Side-chain preferences of a nanobody designed against a cyclic diguanosine monophosphate-binding protein

A phenylalanine on a loop, just past a short strand, was the landmark of this site on a cyclic diguanosine monophosphate-binding protein from Gammaproteobacteria. All structures and binding effects described here were computed, and only experiment could confirm them.

Target sequence: MSPTTSSDRRRFQRISFDAEVTIQQSNRSWISQLLDISFRGALVHEPADWDKADANSPFELRVNLGAEHLISFSGHLRHTEKGHLGFSCEHMDLDSASTLRRLVELNLGSSALLERELAALIETV

Starting nanobody: QVQLVESGGGLVQAGGSLRLACIASGRTFSIDIVAWFRQAPGKEREFVAAIDWGSGSTYYGESVKGRFTISRDNAKNTVYLQMNRLKPEDTAVYFCAALEIFLRVSGSLSPLVFWGQGTQVTVSS

Computed backbone of the complex, before any changes:
């Protein structure tokens, strides 16, 4: 569980995900865990045996967020940092896109909570 | 990336109406939320209205509820703000913003925000 509850962001932003990611390229696959996801792509942990991946060719990612929430997309490896891989989302089917949009809506909460999130953006800009 | 261009601002008498437009271009499928903010001279930027890019759900600030309507034209990547029964206190620069939301497995949300340049609305008595 996160630190103290003084950070109320956790009450609608913390979702119990089964965040397994399958990364595929040609006839190879790797299992990893998700760090974050958006329509721009995904950040994941570097899996075992990653040194055999061809970083210049596209990958397919399947992200299992639990509760039958499955998001699939294709893209390229864009960022490597010790222990993490960042993949672009270049193609995502309509079912996956709809799932991601609904999860964003659920995490943003009610209109009153959305107003607070948008107001906070003004303060940080 | 995403670029936003506002139009439709101008001078109007109290009780009148204006329709603002926010035209999005670039990687628009990555947008989760489009919102309008306003800033009067010497005041902080204030949330006006928002629309969920996928579902079309709408959200309004209390000061404009019942008078303003946000809508989207799916075919034109354009979000409109219809402003009715305008009052002198509605005078401000109106900004369009597009938000891309990252879902983090840690339970927090991370927005990436793209701002338009703003359009002036002036309501005379």
């Amino acid at each position: 569980m996160s630190p103290t509850t003084s950070s109320d962001r956790r009450r609608f932003q913390r979702i119990s995900f089964d965040a397994e990611v399958t990364i595929q390229q040609s006839n190879r696959s790797w299992i990893s865990q998700l760090l974050d996801i958006s329509f721009r792509g995904a950040l994941v942990h570097e899996p075992a045996d990653w040194d055999k991946a061809d970083a210049n060719s596209p990958f397919e990612l399947r992200v299992n967020l639990g509760a039958e929430h499955l998001i699939s997309f294709s893209g390229h490896l864009r960022h490597t940092e010790k222990g993490h891989l960042g993949f672009s989302c270049e193609h995502m089917d309509l079912d996956s896109a709809s799932t991601l949009r609904r999860l964003v809506e659920l995490n943003l909460g009610s209109s009153a909570l959305l107003e607070r999130e948008l107001a906070a953006l003004i303060e940080t800009v | 990336q995403v670029q936003l261009v506002e139009s439709g601002g101008g001078l109007v008498q109290a009780g009148g109406s204006l329709r603002l437009a926010c035209i999005a271009s670039g990687r628009t499928f990555s947008i989760d939320i489009v919102a309008w903010f306003r800033q009067a001279p010497g005041k902080e930027r204030e949330f006006v209205a928002a629309i969920d890019w996928g579902s079309g759900s709408t959200y309004y600030g209390e000061s404009v509820k019942g008078r303003f309507t946000i809508s989207r034209d799916n075919a034109k990547n354009t979000v409109y703000l219809q402003m009715n029964r305008l009052k002198p206190e509605d005078t401000a620069v109106y900004f369009c913003a597009a938000l891309e939301i990252f879902l983090r497995v840690s339970g927090s949300l991370s927005p990436l925000v793209f701002w338009g340049q703003g359009t002036q609305v002036t309501v005379s008595s």

Residues were numbered sequentially along each chain, without an antibody scheme. Of the binder's three recognition loops, CDR1 lay over that phenylalanine, Phe39, CDR2 faced a target helix at Glu105, and CDR3 ran beside the target strand from Leu35 to Ser38. Each trial made one change to the best design so far, called the parent.

The first trial, isoleucine in place of Leu103 in CDR3, was predicted to be very harmful. The leucine had formed a backbone hydrogen bond with target Ile37 while resting against the target's own Leu103 and Asn107. With isoleucine, the binder could not be placed reliably. Since the two side chains are equally large and both nonpolar, shape probably mattered here. Leucine was kept.

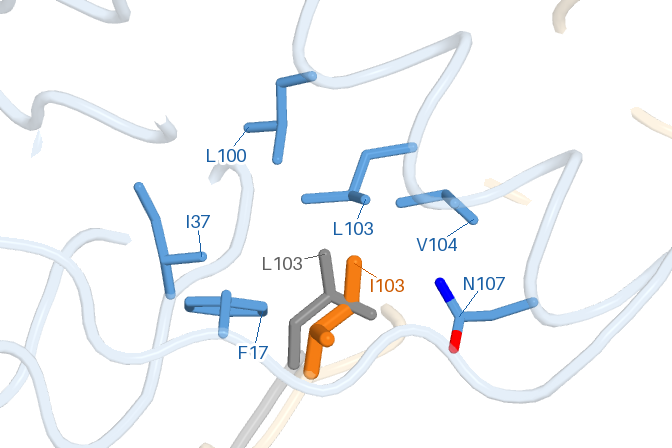
Isoleucine (orange) in place of binder Leu103 (gray), with target residues in blue, including Phe17, Ile37 and Asn107. Only one of the repeated predictions is pictured each time, with dashes for its possible hydrogen bonds; the description keeps to bonds found in a majority of the models.

Asparagine in place of Asp32 in CDR1 was favored by the calculation and entered the parent. The aspartate had touched target Val104, whereas the asparagine lay against target Phe39. A neutral amide plausibly suited these nonpolar neighbors better than a charge, which is costly to shield from water. The gain came despite the loss of a hydrogen bond from the backbone of binder Ser106 to target Arg14.

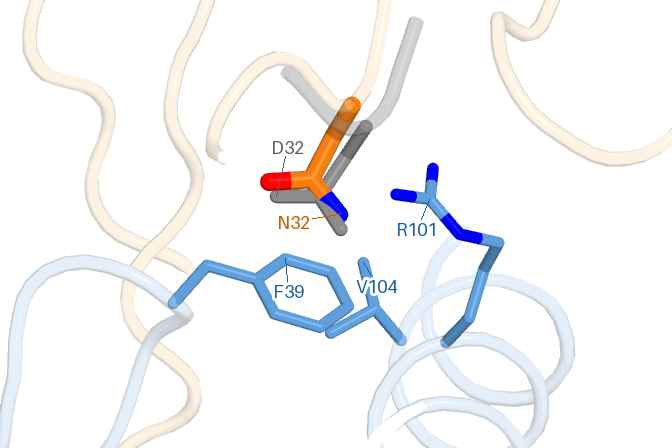
Asparagine in place of binder Asp32, with target Phe39, Arg101 and Val104.

The calculation strongly disfavored tyrosine in place of Arg104 in CDR3. The arginine had rested on target Asp36, and the variant, which yielded no dependable complex, was dropped. A flexible, positive side chain may have suited that acidic neighbor better than a rigid ring, although no salt bridge had been modelled between them.

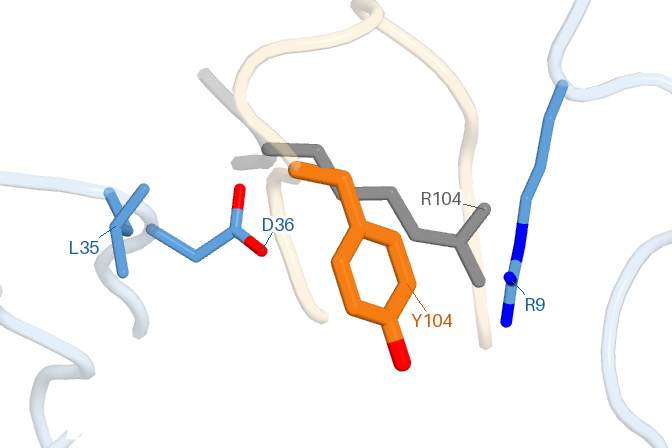
Tyrosine in place of binder Arg104, with target Arg9, Leu35 and Asp36.

Glutamate in place of Gly54 in CDR2 was predicted to do considerable harm. Glycine had only grazed target Arg101 and Glu105, and with glutamate the binding arrangement became uncertain. Added bulk was a possible cause, perhaps worsened by repulsion from Glu105. The parent was unchanged.

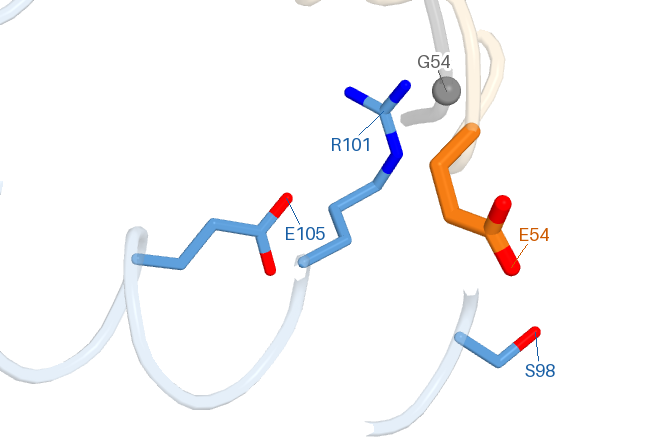
Glutamate in place of binder Gly54, with target Ser98, Arg101 and Glu105.

Serine in place of the same Gly54 was disfavored by the calculation, though less severely. It made fuller contact with target Arg101, but binder Asp52 lost its packing against target Glu105. Because even a small, neutral replacement carried a cost, the loop probably needed glycine's compactness or backbone freedom, and glycine stayed.

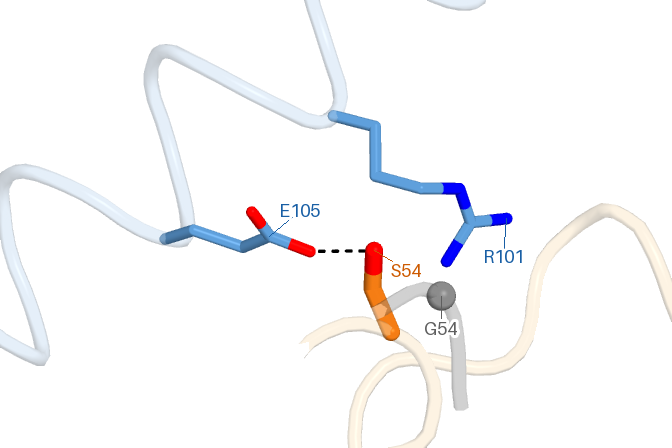
Serine in place of binder Gly54, with target Arg101 and Glu105.

Serine in place of Phe29 in CDR1 was predicted to be harmless, but brought no gain and was not adopted. The phenylalanine had leaned on target Phe39 and Ala97, with its backbone hydrogen-bonded to target Arg101. Serine merely brushed Phe39 and Arg101. The contacts did not explain why so much could be given up at no evident cost.

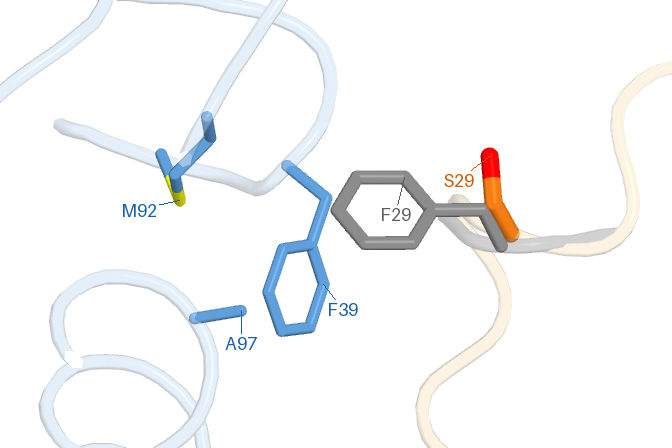
Serine in place of binder Phe29, with target Phe39, Met92 and Ala97.

Isoleucine in place of Phe102 in CDR3 was predicted to be helpful and was carried forward. The ring had spread across target Asp36, Ser38 and Arg40, while isoleucine met only Asp36. A large aromatic group may have been a poor match for this polar patch. Isoleucine, which branches close to the backbone, also tends to adopt the extended shape suited to pairing with a strand.

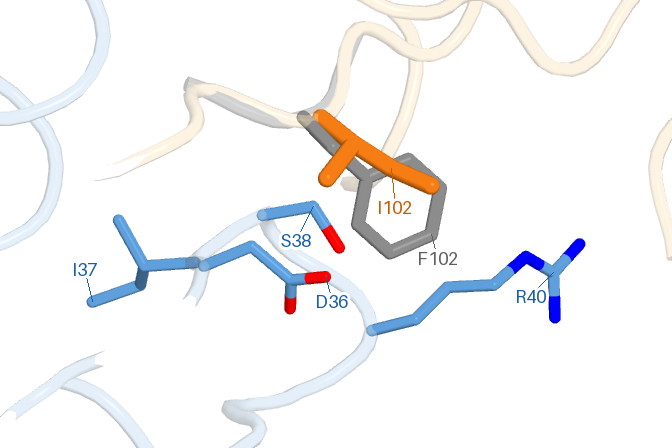
Isoleucine in place of binder Phe102, with target Asp36, Ile37, Ser38 and Arg40.

Proline in place of binder Leu103 was heavily disfavored by the calculation and was discarded. In this parent, the leucine touched target Asn107 and retained its backbone bond to target Ile37, but the variant had no trustworthy placement. Proline lacks an amide hydrogen and restricts the backbone, so it probably disrupted the pairing between CDR3 and the strand.

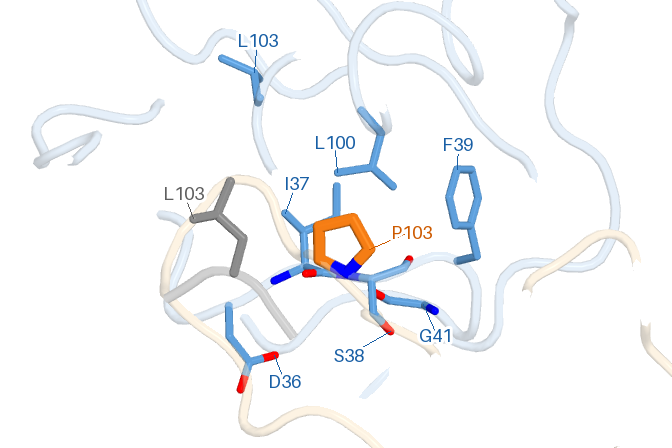
Proline in place of binder Leu103, overlaid on the parent's pose, with target Asp36, Ile37, Ser38 and Phe39.

Glutamate in place of binder Leu103 was predicted to be severely harmful. No reliable complex remained in which to look for the contacts with target Ile37 and Asn107. Glutamate can make the same backbone bonds as leucine, so its charge in largely nonpolar surroundings was the likelier problem. Together, the three replacements suggested a need for leucine's shape, hydrophobicity and ordinary backbone, and it was retained.

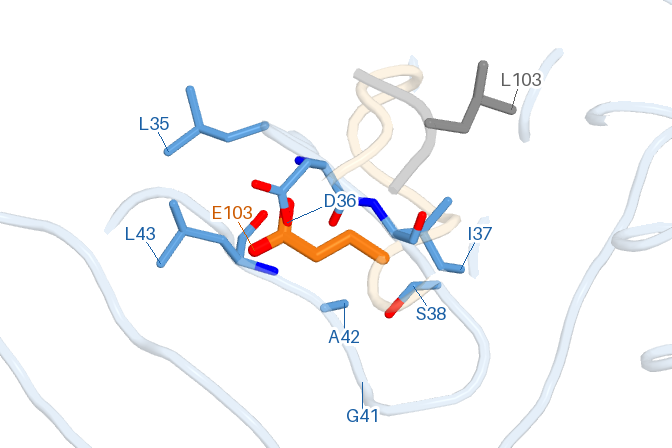
Glutamate in place of binder Leu103, overlaid on the parent's pose, with target Leu35, Asp36, Ile37 and Ser38.

Glycine in place of Ser106 in CDR3 was computed to be neutral. Serine had lain at the fringe of target Arg14, Ile15 and Ser16, whereas glycine formed a backbone hydrogen bond with Ile15. Binder Leu103 and Val105 also came against Ile15, and Val105 reached target Leu34. The greater flexibility of glycine may have offset these additions. The parent kept serine.

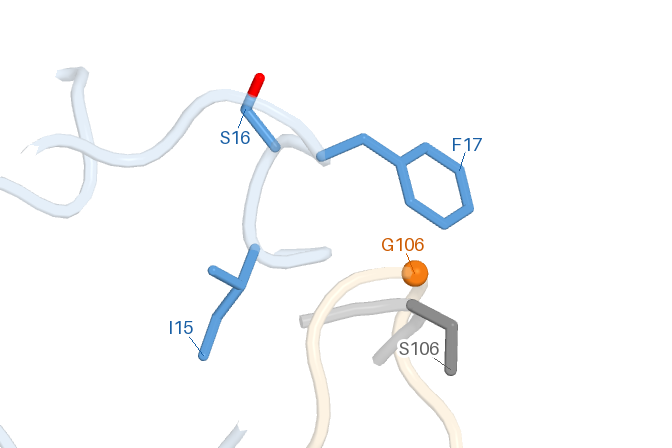
Glycine in place of binder Ser106, with target Ile15, Ser16 and Phe17.

Aspartate in place of Asn32, which reversed the earlier CDR1 change, was strongly disfavored by the calculation. It preserved the contact with target Phe39 and added one with target Val104, so lost packing at this position could not account for the result. Both directions of the exchange pointed to a penalty for charge beside these nonpolar residues, and asparagine remained.

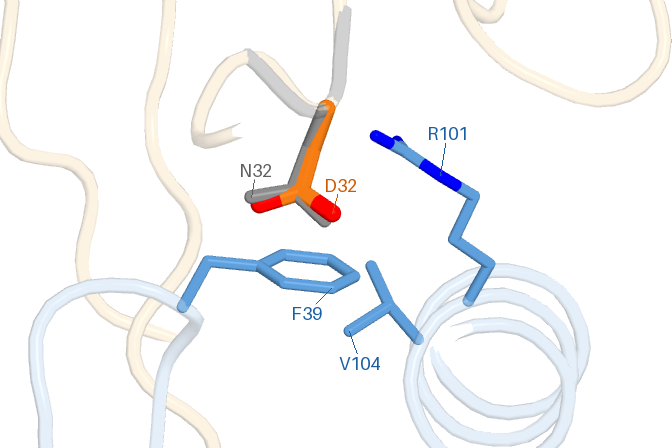
Aspartate in place of binder Asn32, with target Phe39, Arg101 and Val104.

Leucine in place of Ile31 in CDR1 was predicted to be highly harmful and was set aside. The isoleucine had hydrogen-bonded to target Arg101 through its backbone, and the variant's position on the target was unresolved. Leucine could in principle make that bond too, so the contact offered little explanation. Isoleucine's branching may have helped hold the loop in shape.

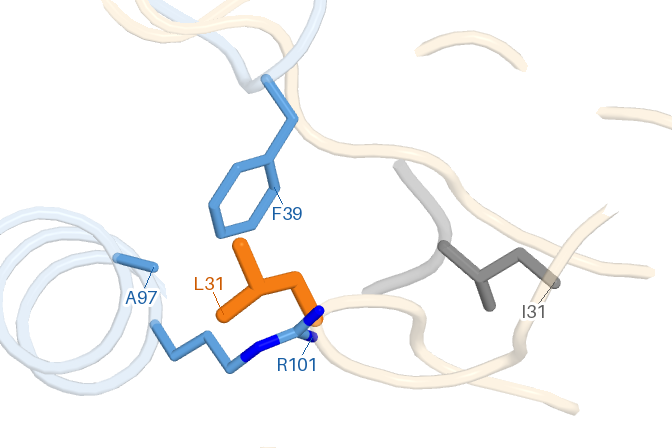
Leucine in place of binder Ile31, overlaid on the parent's pose, with target Phe39, Ala97 and Arg101.

The calculation favored leucine in place of Asp52 in CDR2, and this variant became the parent. The aspartate had held a negative charge close to that of target Glu105. Leucine instead settled against the glutamate, which also gained hydrogen bonds from the backbones of binder Gly54 and Ser55. Relieving the repulsion probably allowed the loop to close around it.

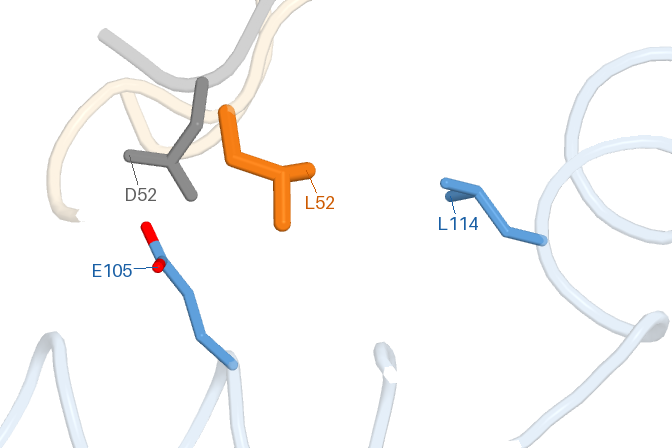
Leucine in place of binder Asp52, with target Glu105 and Leu114.

Threonine in place of Val105 in CDR3 was predicted to be harmless. Like valine, it nestled against target Phe17, Leu34 and Leu35 and paired with the backbone of Leu35. It added a backbone bond to Phe17, and binder Tyr59 reached target Ser111, without net benefit. The similar branched shapes of the two residues probably explained the tolerance. Valine was left in place.

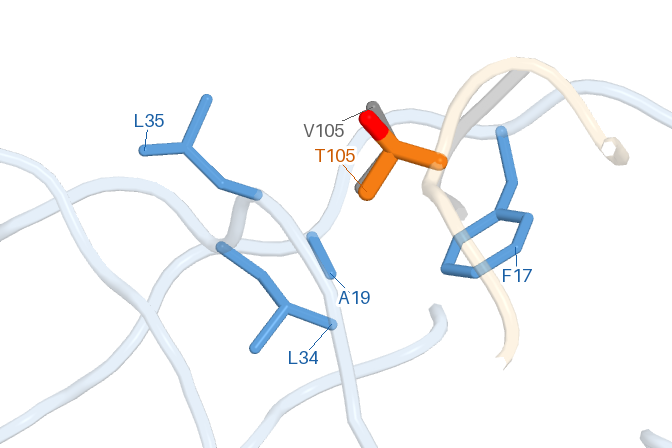
Threonine in place of binder Val105, with target Phe17, Ala19, Leu34 and Leu35.

Valine in place of Ile101 in CDR3 was neither favored nor disfavored by the calculation, and was not taken up. Both side chains touched target Val104, suggesting that isoleucine's extra carbon contributed little. Binder Leu103 lost a contact with target Phe17 at no apparent cost.

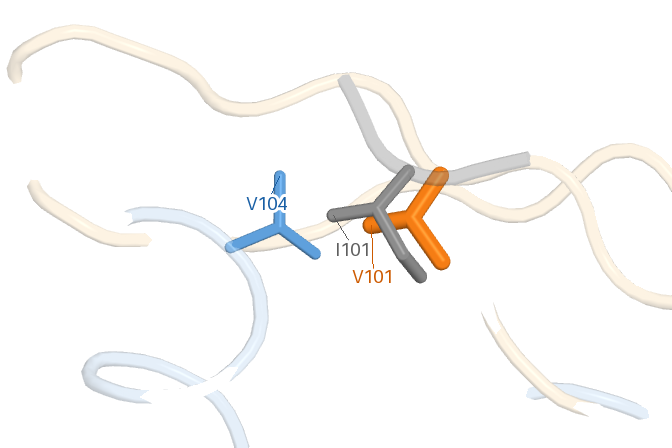
Valine in place of binder Ile101, with target Val104.

The best design overall carried asparagine in place of Asp32, leucine in place of Asp52 and isoleucine in place of Phe102. The calculation favored it greatly over the starting nanobody, and its interface was modelled with confidence.

Final nanobody: QVQLVESGGGLVQAGGSLRLACIASGRTFSINIVAWFRQAPGKEREFVAAILWGSGSTYYGESVKGRFTISRDNAKNTVYLQMNRLKPEDTAVYFCAALEIILRVSGSLSPLVFWGQGTQVTVSS

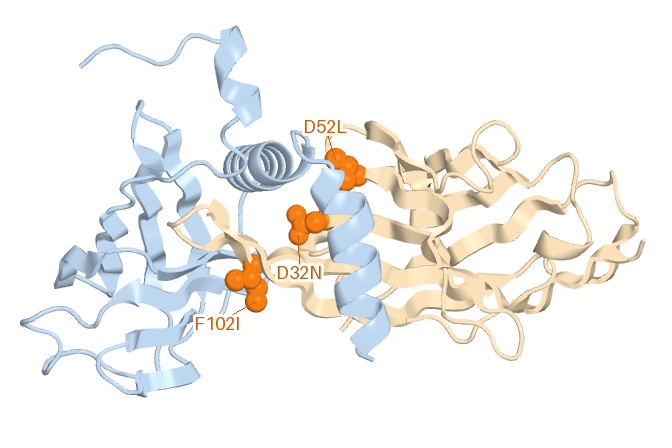
The final complex, with the target pale blue, the binder pale orange and the changed side chains Asn32, Leu52 and Ile102 as orange spheres.

Against this target, the predictions favored a CDR3 that paired with the strand, through backbone bonds from binder Leu103 and Val105 to target Ile37 and Leu35. They preferred leucine at binder position 103, arginine at 104 and isoleucine over phenylalanine at 102, while accepting similar branched side chains at 101 and 105. In CDR1 they favored isoleucine at 31 and a neutral amide at 32, but did not require the ring at 29. In CDR2 they favored leucine at 52 and glycine at 54, with the backbone hydrogen-bonding to target Glu105. Other modelled contacts went untested, including the salt bridge from binder Glu100 to target Arg40, the hydrogen bonds from binder Arg27 to the target backbone, and the aromatic framework residues against target Ile122.

The predictions argued against acidic side chains near target Phe39, Val104 or Glu105, against added bulk at binder position 54, and against proline or glutamate at binder position 103. Even an exchange between leucine and isoleucine was strongly disfavored at binder positions 31 and 103, and additional contacts alone did not ensure a better predicted design.